# Designing a helical minibinder against ribosomal protein bL9

A glutamate projects from a strand of the target, within reach of a cluster of the binder's arginines. Beside that strand runs a helix that mixes acidic side chains with leucine and alanine. The target is large ribosomal subunit protein bL9 from Candidatus Magasanikbacteria, possibly just one domain of it, and the binder is a 78-residue minibinder.

Target sequence: MKVILLQKIPGVGDIDQVKDVADGYARNFLFPRHLAVQATQASLADLTAHKKKQTKDAERELQTAQNLAERLDGLVLELKEKASEKGQLYAAVSATKIISELKRLGYTILREQIKVPPIKEAGEYVVKIKLSHGLEATVTVIVST

Starting binder: GKEELVKEFEELMKSFPDRLLKLSAKFLKRKAMKIAKMSGKKRKRRIKVLARQLKRQAKQFGENMLPVTPVILKVAAQ

Predicted structure:
Amino acid sequence: MKVILLQKIPGVGDIDQVKDVADGYARNFLFPRHLAVQATQASLADLTAHKKKQTKDAERELQTAQNLAERLDGLVLELKEKASEKGQLYAAVSATKIISELKRLGYTILREQIKVPPIKEAGEYVVKIKLSHGLEATVTVIVST
Amino acid sequence: GKEELVKEFEELMKSFPDRLLKLSAKFLKRKAMKIAKMSGKKRKRRIKVLARQLKRQAKQFGENMLPVTPVILKVAAQ
Repeated sequence: MKVILLQKIPGVGDIDQVKDVADGYARNFLFPRHLAVQATQASLADLTAHKKKQTKDAERELQTAQNLAERLDGLVLELKEKASEKGQLYAAVSATKIISELKRLGYTILREQIKVPPIKEAGEYVVKIKLSHGLEATVTVIVST
Repeated sequence: GKEELVKEFEELMKSFPDRLLKLSAKFLKRKAMKIAKMSGKKRKRRIKVLARQLKRQAKQFGENMLPVTPVILKVAAQ
């Protein structure tokens, strides 16, 4: 009979796969242990609808991440900070400051998405932002006095 | 019927990596074409970023995306 696997079963298949198995194996082992359900017209229709939605959601999430990457990539943040005569900033520019500036521009970036050492001198800095789906963007931070 | 639903599901499962692959390939191709118009240190930096993104997207969307990597890199080298 055809069954839908509810989890990975070694030697049989993975979750959500439709497999043809011996009737006795299904009835005496798979069903009592909730390892599979019988593939009926209803259960196959539900599985197909779920997978279509899952695929559509994954595509939408990827497109959203790609759009965010395009908007952030090459963005320039200009920060004017006070510095000493030797060129050292009185207050270092941290990831927190960069996140705050991005939020002012409408971008919500979490602390774990950005890794930058504190910026202690005026200059131009390339900062990497991790995005979902293995994407990243680079932002240029210009610190001037 | 039941046989048609099983066929539809199997084709959906077979096509799932292809849909994400097409979206990822289109995005990376667009970035590669932008990089091809750059020169100097900016181009070298952006190629490095593109290569990292390609590797991560291949891992993120599934192991079956690895065969697309040479095609996208070839476009980036133009």

The strand glutamate is target E136. In the starting model, the binder's third helix lies against it and its neighbours, the second helix follows the target helix from A58 to E70, and the first helix reaches target residues such as L44 and K51.

All structures here are generated by modelling, and every effect on binding is predicted from them rather than measured. Each mutant is made from, and compared with, the best design so far, called the reference. Mutations always refer to the binder.

## 1. R46F+R52L

With R46F+R52L, predicted affinity decreases. Both arginines sit on the binder's third helix: R46 forms a salt bridge with target D73 and a hydrogen bond with T138, while R52 pairs with target E136 despite lying near the positive K128. Hydrophobic side chains can make neither salt bridge, and the mutant has no reliable pose. The blame cannot be divided between the two mutations.

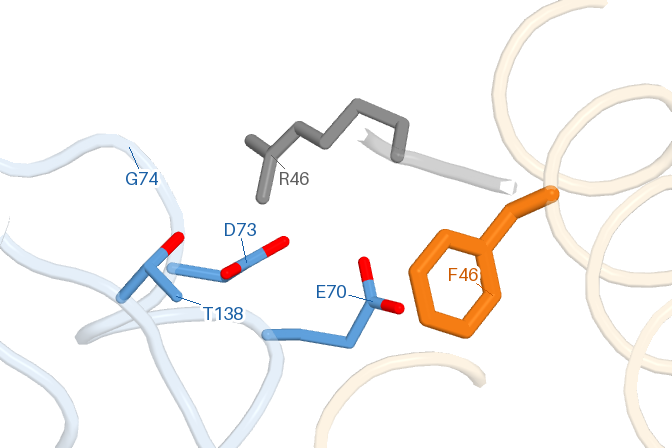
R46F laid onto the reference pose near target E70, D73, G74 and T138, with the old side chain gray, the new one orange and target residues blue. In every panel, a dashed line is a polar contact in that particular model; the text follows the consensus of the predictions, so the two can differ.

## 2. R46P

R46P is expected to reduce affinity. Proline offers nothing to target D73 or T138, and it lacks the backbone NH that a helix normally uses for hydrogen bonding. The model cannot place this mutant with confidence, so lost contacts and a disturbed third helix are both possible causes.

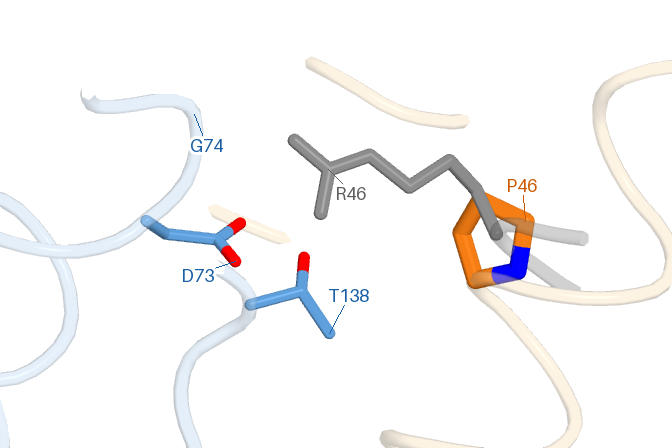
R46P superimposed on the reference pose beside target D73, G74 and T138.

## 3. R46T

Predicted affinity also falls with R46T. Threonine can form hydrogen bonds, but it is short and uncharged, and the binding pose is again uncertain. All the replacements so far remove a long, positive side chain, which suggests that reaching target D73 matters at binder position 46.

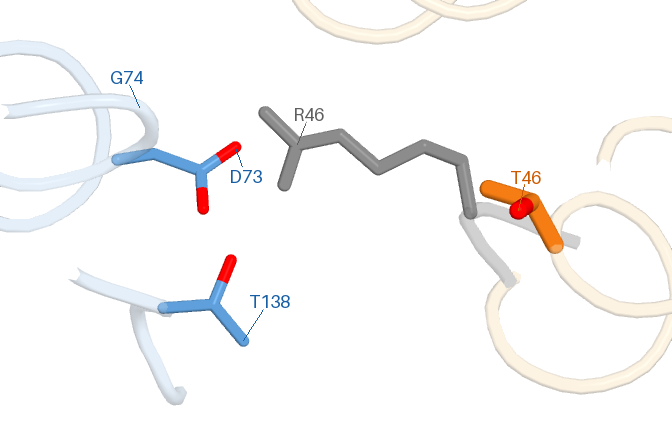
R46T placed on the reference pose, with target D73, G74 and T138.

## 4. K2R+K31I

K2R+K31I brings a large decrease in predicted affinity. Binder K2, at the start of the first helix, only grazes target A39, T40 and L44, and arginine keeps its charge. Binder K31, on the second helix, forms a salt bridge with target D73 that isoleucine cannot make. K31I is therefore the likelier cause, though it is not tested alone and no dependable pose emerges.

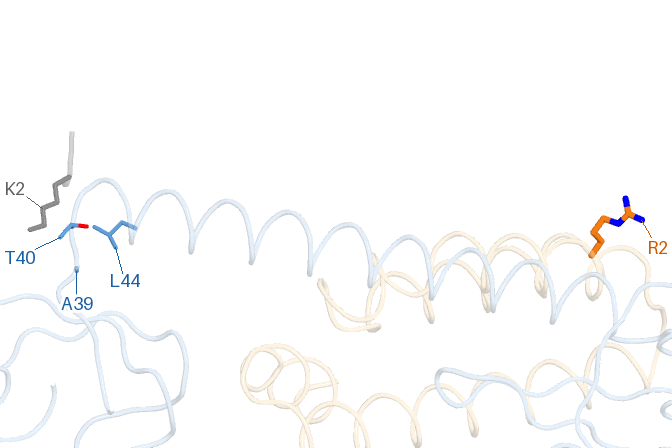
K2R overlaid on the reference pose near target A39, T40 and L44.

## 5. K34H+R56S

K34H+R56S leaves predicted affinity about the same. On the binder's second helix, K34 pairs with target E70, whereas H34 finds no lasting partner. On the third helix, S56 still rests against target G134 but gives up the arginine's salt bridge to E136. These bridges appear dispensable, perhaps because other binder residues still engage both glutamates. The reference is unchanged.

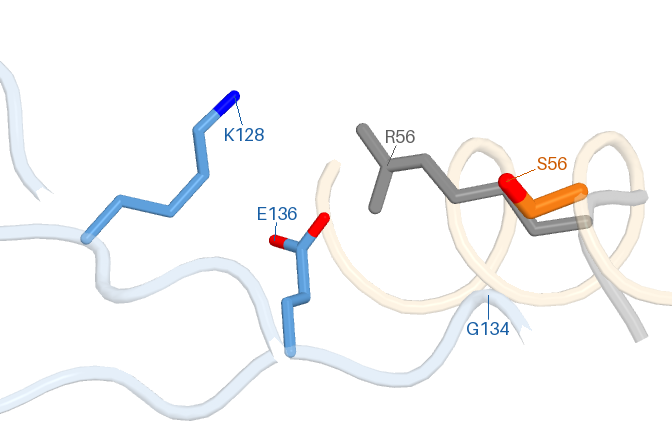
R56S with target K128, G134 and E136.

## 6. F27K

F27K is expected to reduce affinity sharply. Binder F27, on the second helix, lies against target Q66, E70 and L135, spanning the target's helix and strand. Lysine might seem a good partner for E70, but it replaces a broad nonpolar ring with a flexible, charged chain. The model finds no convincing pose, consistent with the loss of an important packing contact.

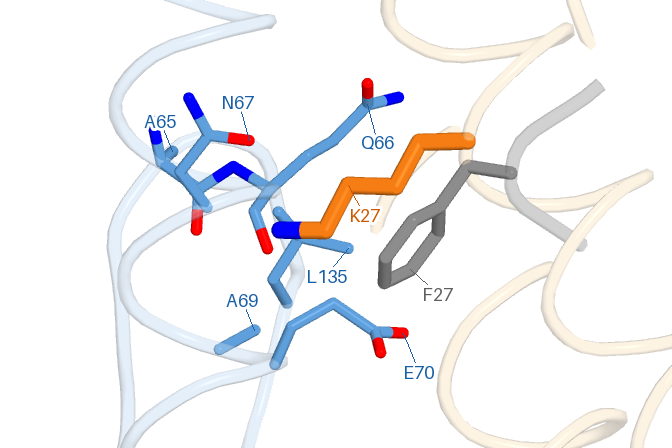
F27K laid onto the reference pose among target A65, Q66, N67, A69, E70 and L135.

## 7. F16Y+R30K

For F16Y+R30K, predicted affinity decreases. Binder F16, in the loop between the first two helices, packs against target T55 and A58, and R30 on the second helix only brushes target E70. Both mutations are conservative, one adding a hydroxyl and the other shortening a positive side chain. With the mutant's placement uncertain, the contacts do not explain the loss.

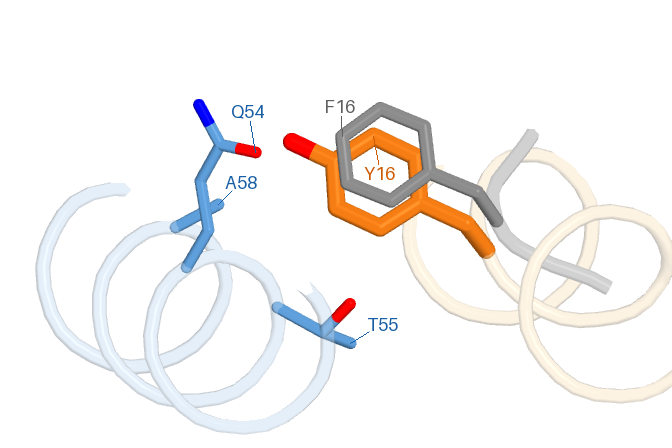
F16Y near target Q54, T55 and A58.

## 8. M13E

M13E increases predicted affinity. Methionine at this position on the binder's first helix packs against target K51, while the glutamate makes no steady contact with the target, so the contacts do not account for the gain. An indirect effect on the binder's helices, net charge or pose is possible. M13E is carried forward into the reference.

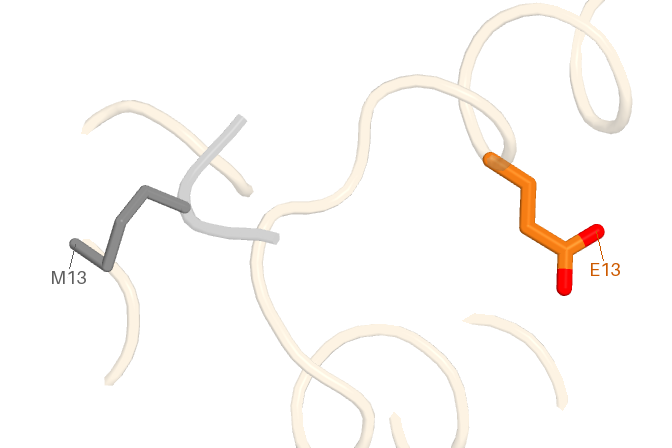
M13E, with the old binder laid onto the new pose and no target residue close enough to be drawn.

## 9. L23M

L23M is expected to enhance affinity. On the binder's second helix, both leucine and methionine pack against target E59, L62 and Q63, with a backbone hydrogen bond to Q66. Since the partners are unchanged, the gain may come from fit: methionine is longer and unbranched, and could settle more closely along the target helix. The reference now carries M13E+L23M.

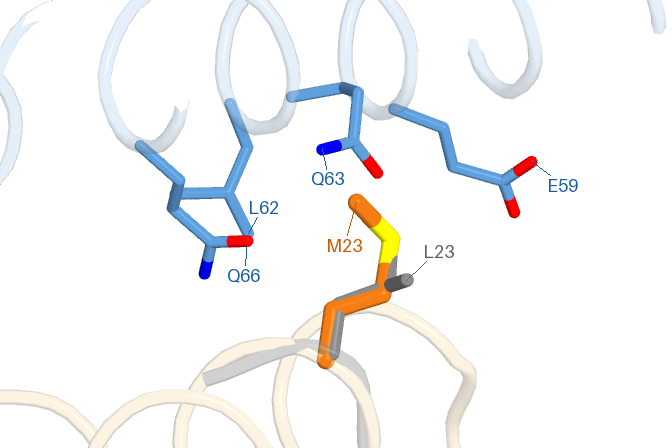
L23M against target E59, L62, Q63 and Q66.

## 10. F27M

Predicted affinity drops steeply with F27M. Binder M27 touches the same target residues as the phenylalanine, Q66, E70 and L135. The mutant even gains hydrogen bonds from binder K31 to the target E136 backbone and from binder R46 to target T138. The list of partners thus does not explain the drop; a flat, rigid ring probably covers this surface better than a flexible chain.

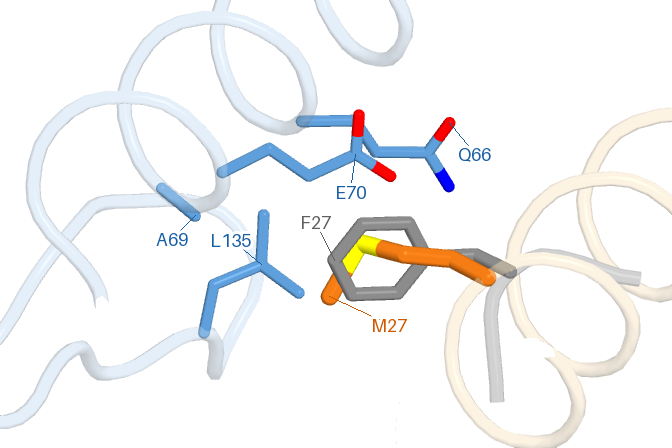
F27M with target Q66, A69, E70 and L135.

## 11. K31R

K31R has little effect on predicted affinity. The arginine keeps the salt bridge to target D73, packs against that residue, and adds hydrogen bonds to the backbone of target A69 and E136. Meanwhile binder R30 loses a salt bridge that it makes with target E70 in the current reference. Gains and losses may cancel, and the mutation is not adopted here.

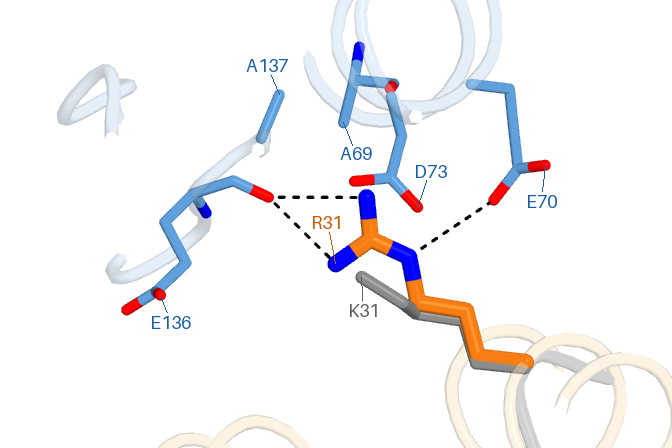
K31R among target A69, E70, D73, E136 and A137.

## 12. R56Y

With R56Y, predicted affinity is essentially unchanged. Binder R56 rests on target G134 and pairs with E136, but it also sits close to the like charge of target K128. Tyrosine gives up both the attraction and the repulsion, and packs against target H133 and G134 instead. The exchange seems roughly even, and the reference keeps its arginine.

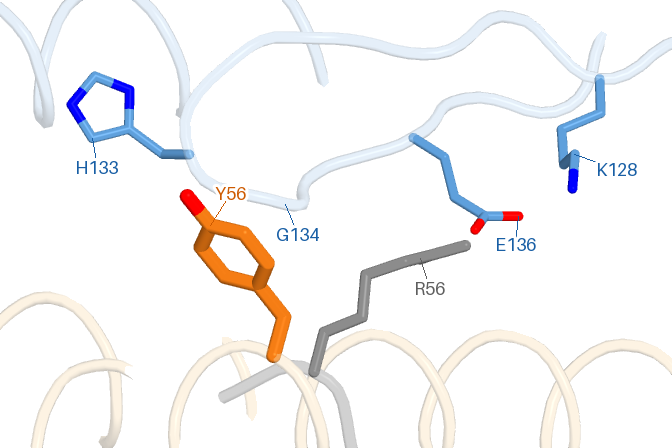
R56Y beside target K128, H133, G134 and E136.

## 13. M23R+F27K

M23R+F27K is expected to reduce affinity greatly. It puts charges on successive turns of the binder's second helix, where M23 covers target L62 and F27 covers target L135, and the model no longer settles on a pose. F27K alone caused a large predicted loss in mutant 6, so this result says little about M23R itself.

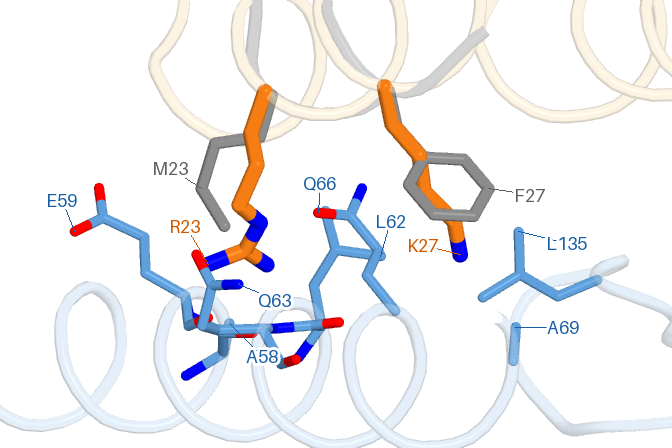
M23R+F27K overlaid on the reference pose, with target A58, E59, L62, Q63, Q66, A69 and L135.

## 14. R19K+M23A

A large fall in predicted affinity follows R19K+M23A. Binder R19, early in the second helix, packs against target E59 and forms a salt bridge with it, which lysine could in principle preserve. Alanine removes most of the side chain that binder M23 lays over target E59, L62 and Q63. That lost packing is the more plausible cause, but the pose is unreliable and neither mutation is isolated.

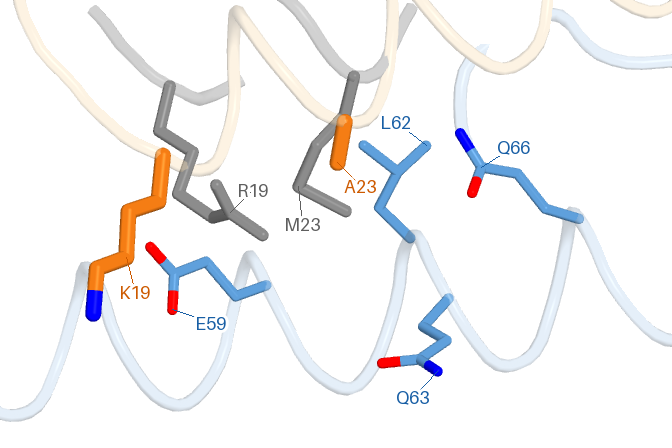
R19K+M23A near target E59, L62, Q63 and Q66.

## 15. F27H

F27H decreases predicted affinity. Binder H27 still packs against target Q66 and E70 and adds a hydrogen bond to E70, but it loses the contact with L135. The penalty is smaller than for lysine or methionine. Together, these mutants suggest that a flat ring helps here, and that the larger, nonpolar ring of phenylalanine suits the site best.

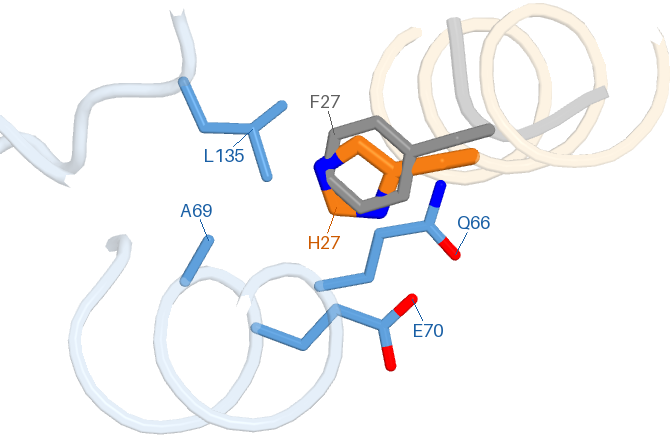
F27H with target Q66, A69, E70 and L135.

## 16. R56N

R56N neither raises nor lowers predicted affinity appreciably. Binder N56 packs against target G134 and forms a hydrogen bond to its backbone, while the salt bridge to E136 and the close approach to K128 both disappear. As with serine and tyrosine, contact with G134 survives and the charge seems optional. The reference stays as it is.

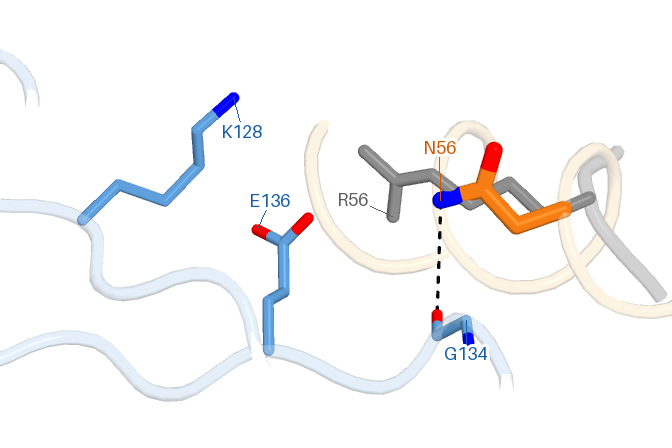
R56N near target K128, G134 and E136.

## 17. K31R+V49S

With K31R+V49S, predicted affinity increases. Binder R31 forms hydrogen bonds to the backbone of target A69 and E136, this time without the salt bridge to D73. On the binder's third helix, V49 only packs against target E136, whereas S49 forms a hydrogen bond with it. Elsewhere, binder Q53 gains packing against target L135, and binder R30 loses its bridge to target E70.

K31R alone was neutral on this same reference, which points to V49S, either by itself or together with the arginine. A hydroxyl plausibly suits the charged glutamate better than valine's methyl groups do. Both mutations are kept.

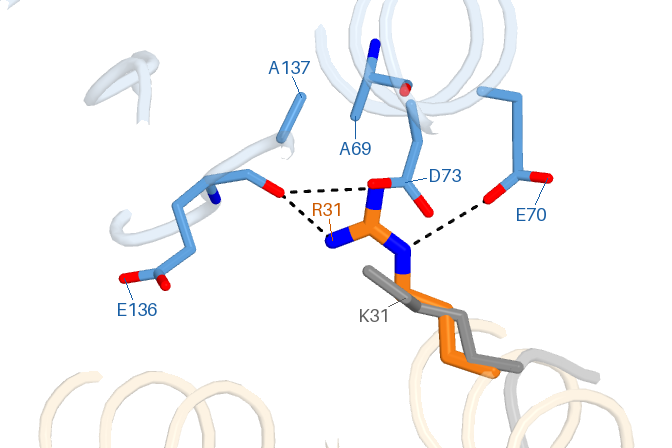
K31R in the double mutant, among target A69, E70, D73, E136 and A137.

## The resulting design

The best design overall is mutant 17, which carries M13E+L23M+K31R+V49S. Its predicted affinity is far higher than that of the starting binder, and its interface is modelled with confidence. The contacts come from the second and third helices; those first seen for the first helix are absent.

Final binder: GKEELVKEFEELEKSFPDRLLKMSAKFLKRRAMKIAKMSGKKRKRRIKSLARQLKRQAKQFGENMLPVTPVILKVAAQ

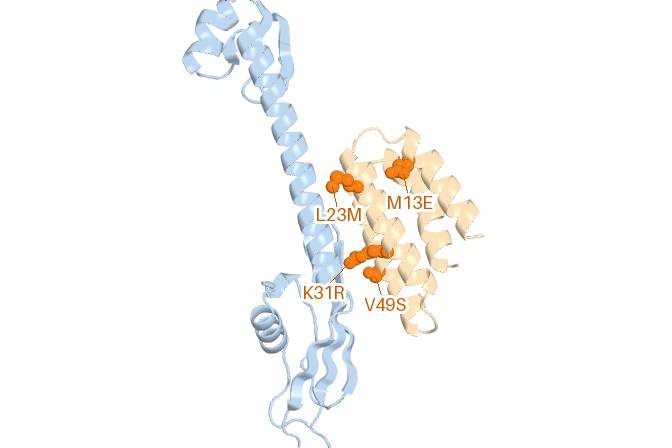
The whole final complex, with the target pale blue, the binder pale orange and the side chains that differ from the start shown as orange spheres.

## What this target wants from a binder

The predictions favor a nonpolar ridge on the binder's second helix, with L20 and M23 over target L62 and F27 reaching target L135. Position 27 has the clearest preference, as phenylalanine beats every replacement tried. At position 23, methionine is preferred to leucine.

Around that ridge, they favor positive and hydrogen-bonding side chains. Binder R46 pairs with target D73 and does better than each alternative tested. In the final model, binder R19 pairs with target E59, while R31, S49, R52 and Q53 engage the side chain or backbone of target E136, although their separate contributions are unresolved. Position 56 tolerates varied side chains, position 34 appears to manage without its salt bridge, and position 13 does better with glutamate than methionine for reasons the contacts leave open.

The predictions argue against a charged, flexible or more polar side chain at position 27 and against removing the arginine at 46. Less directly, because the evidence comes from double mutants, they also discourage shrinking position 23 or putting a hydrophobic residue at 31.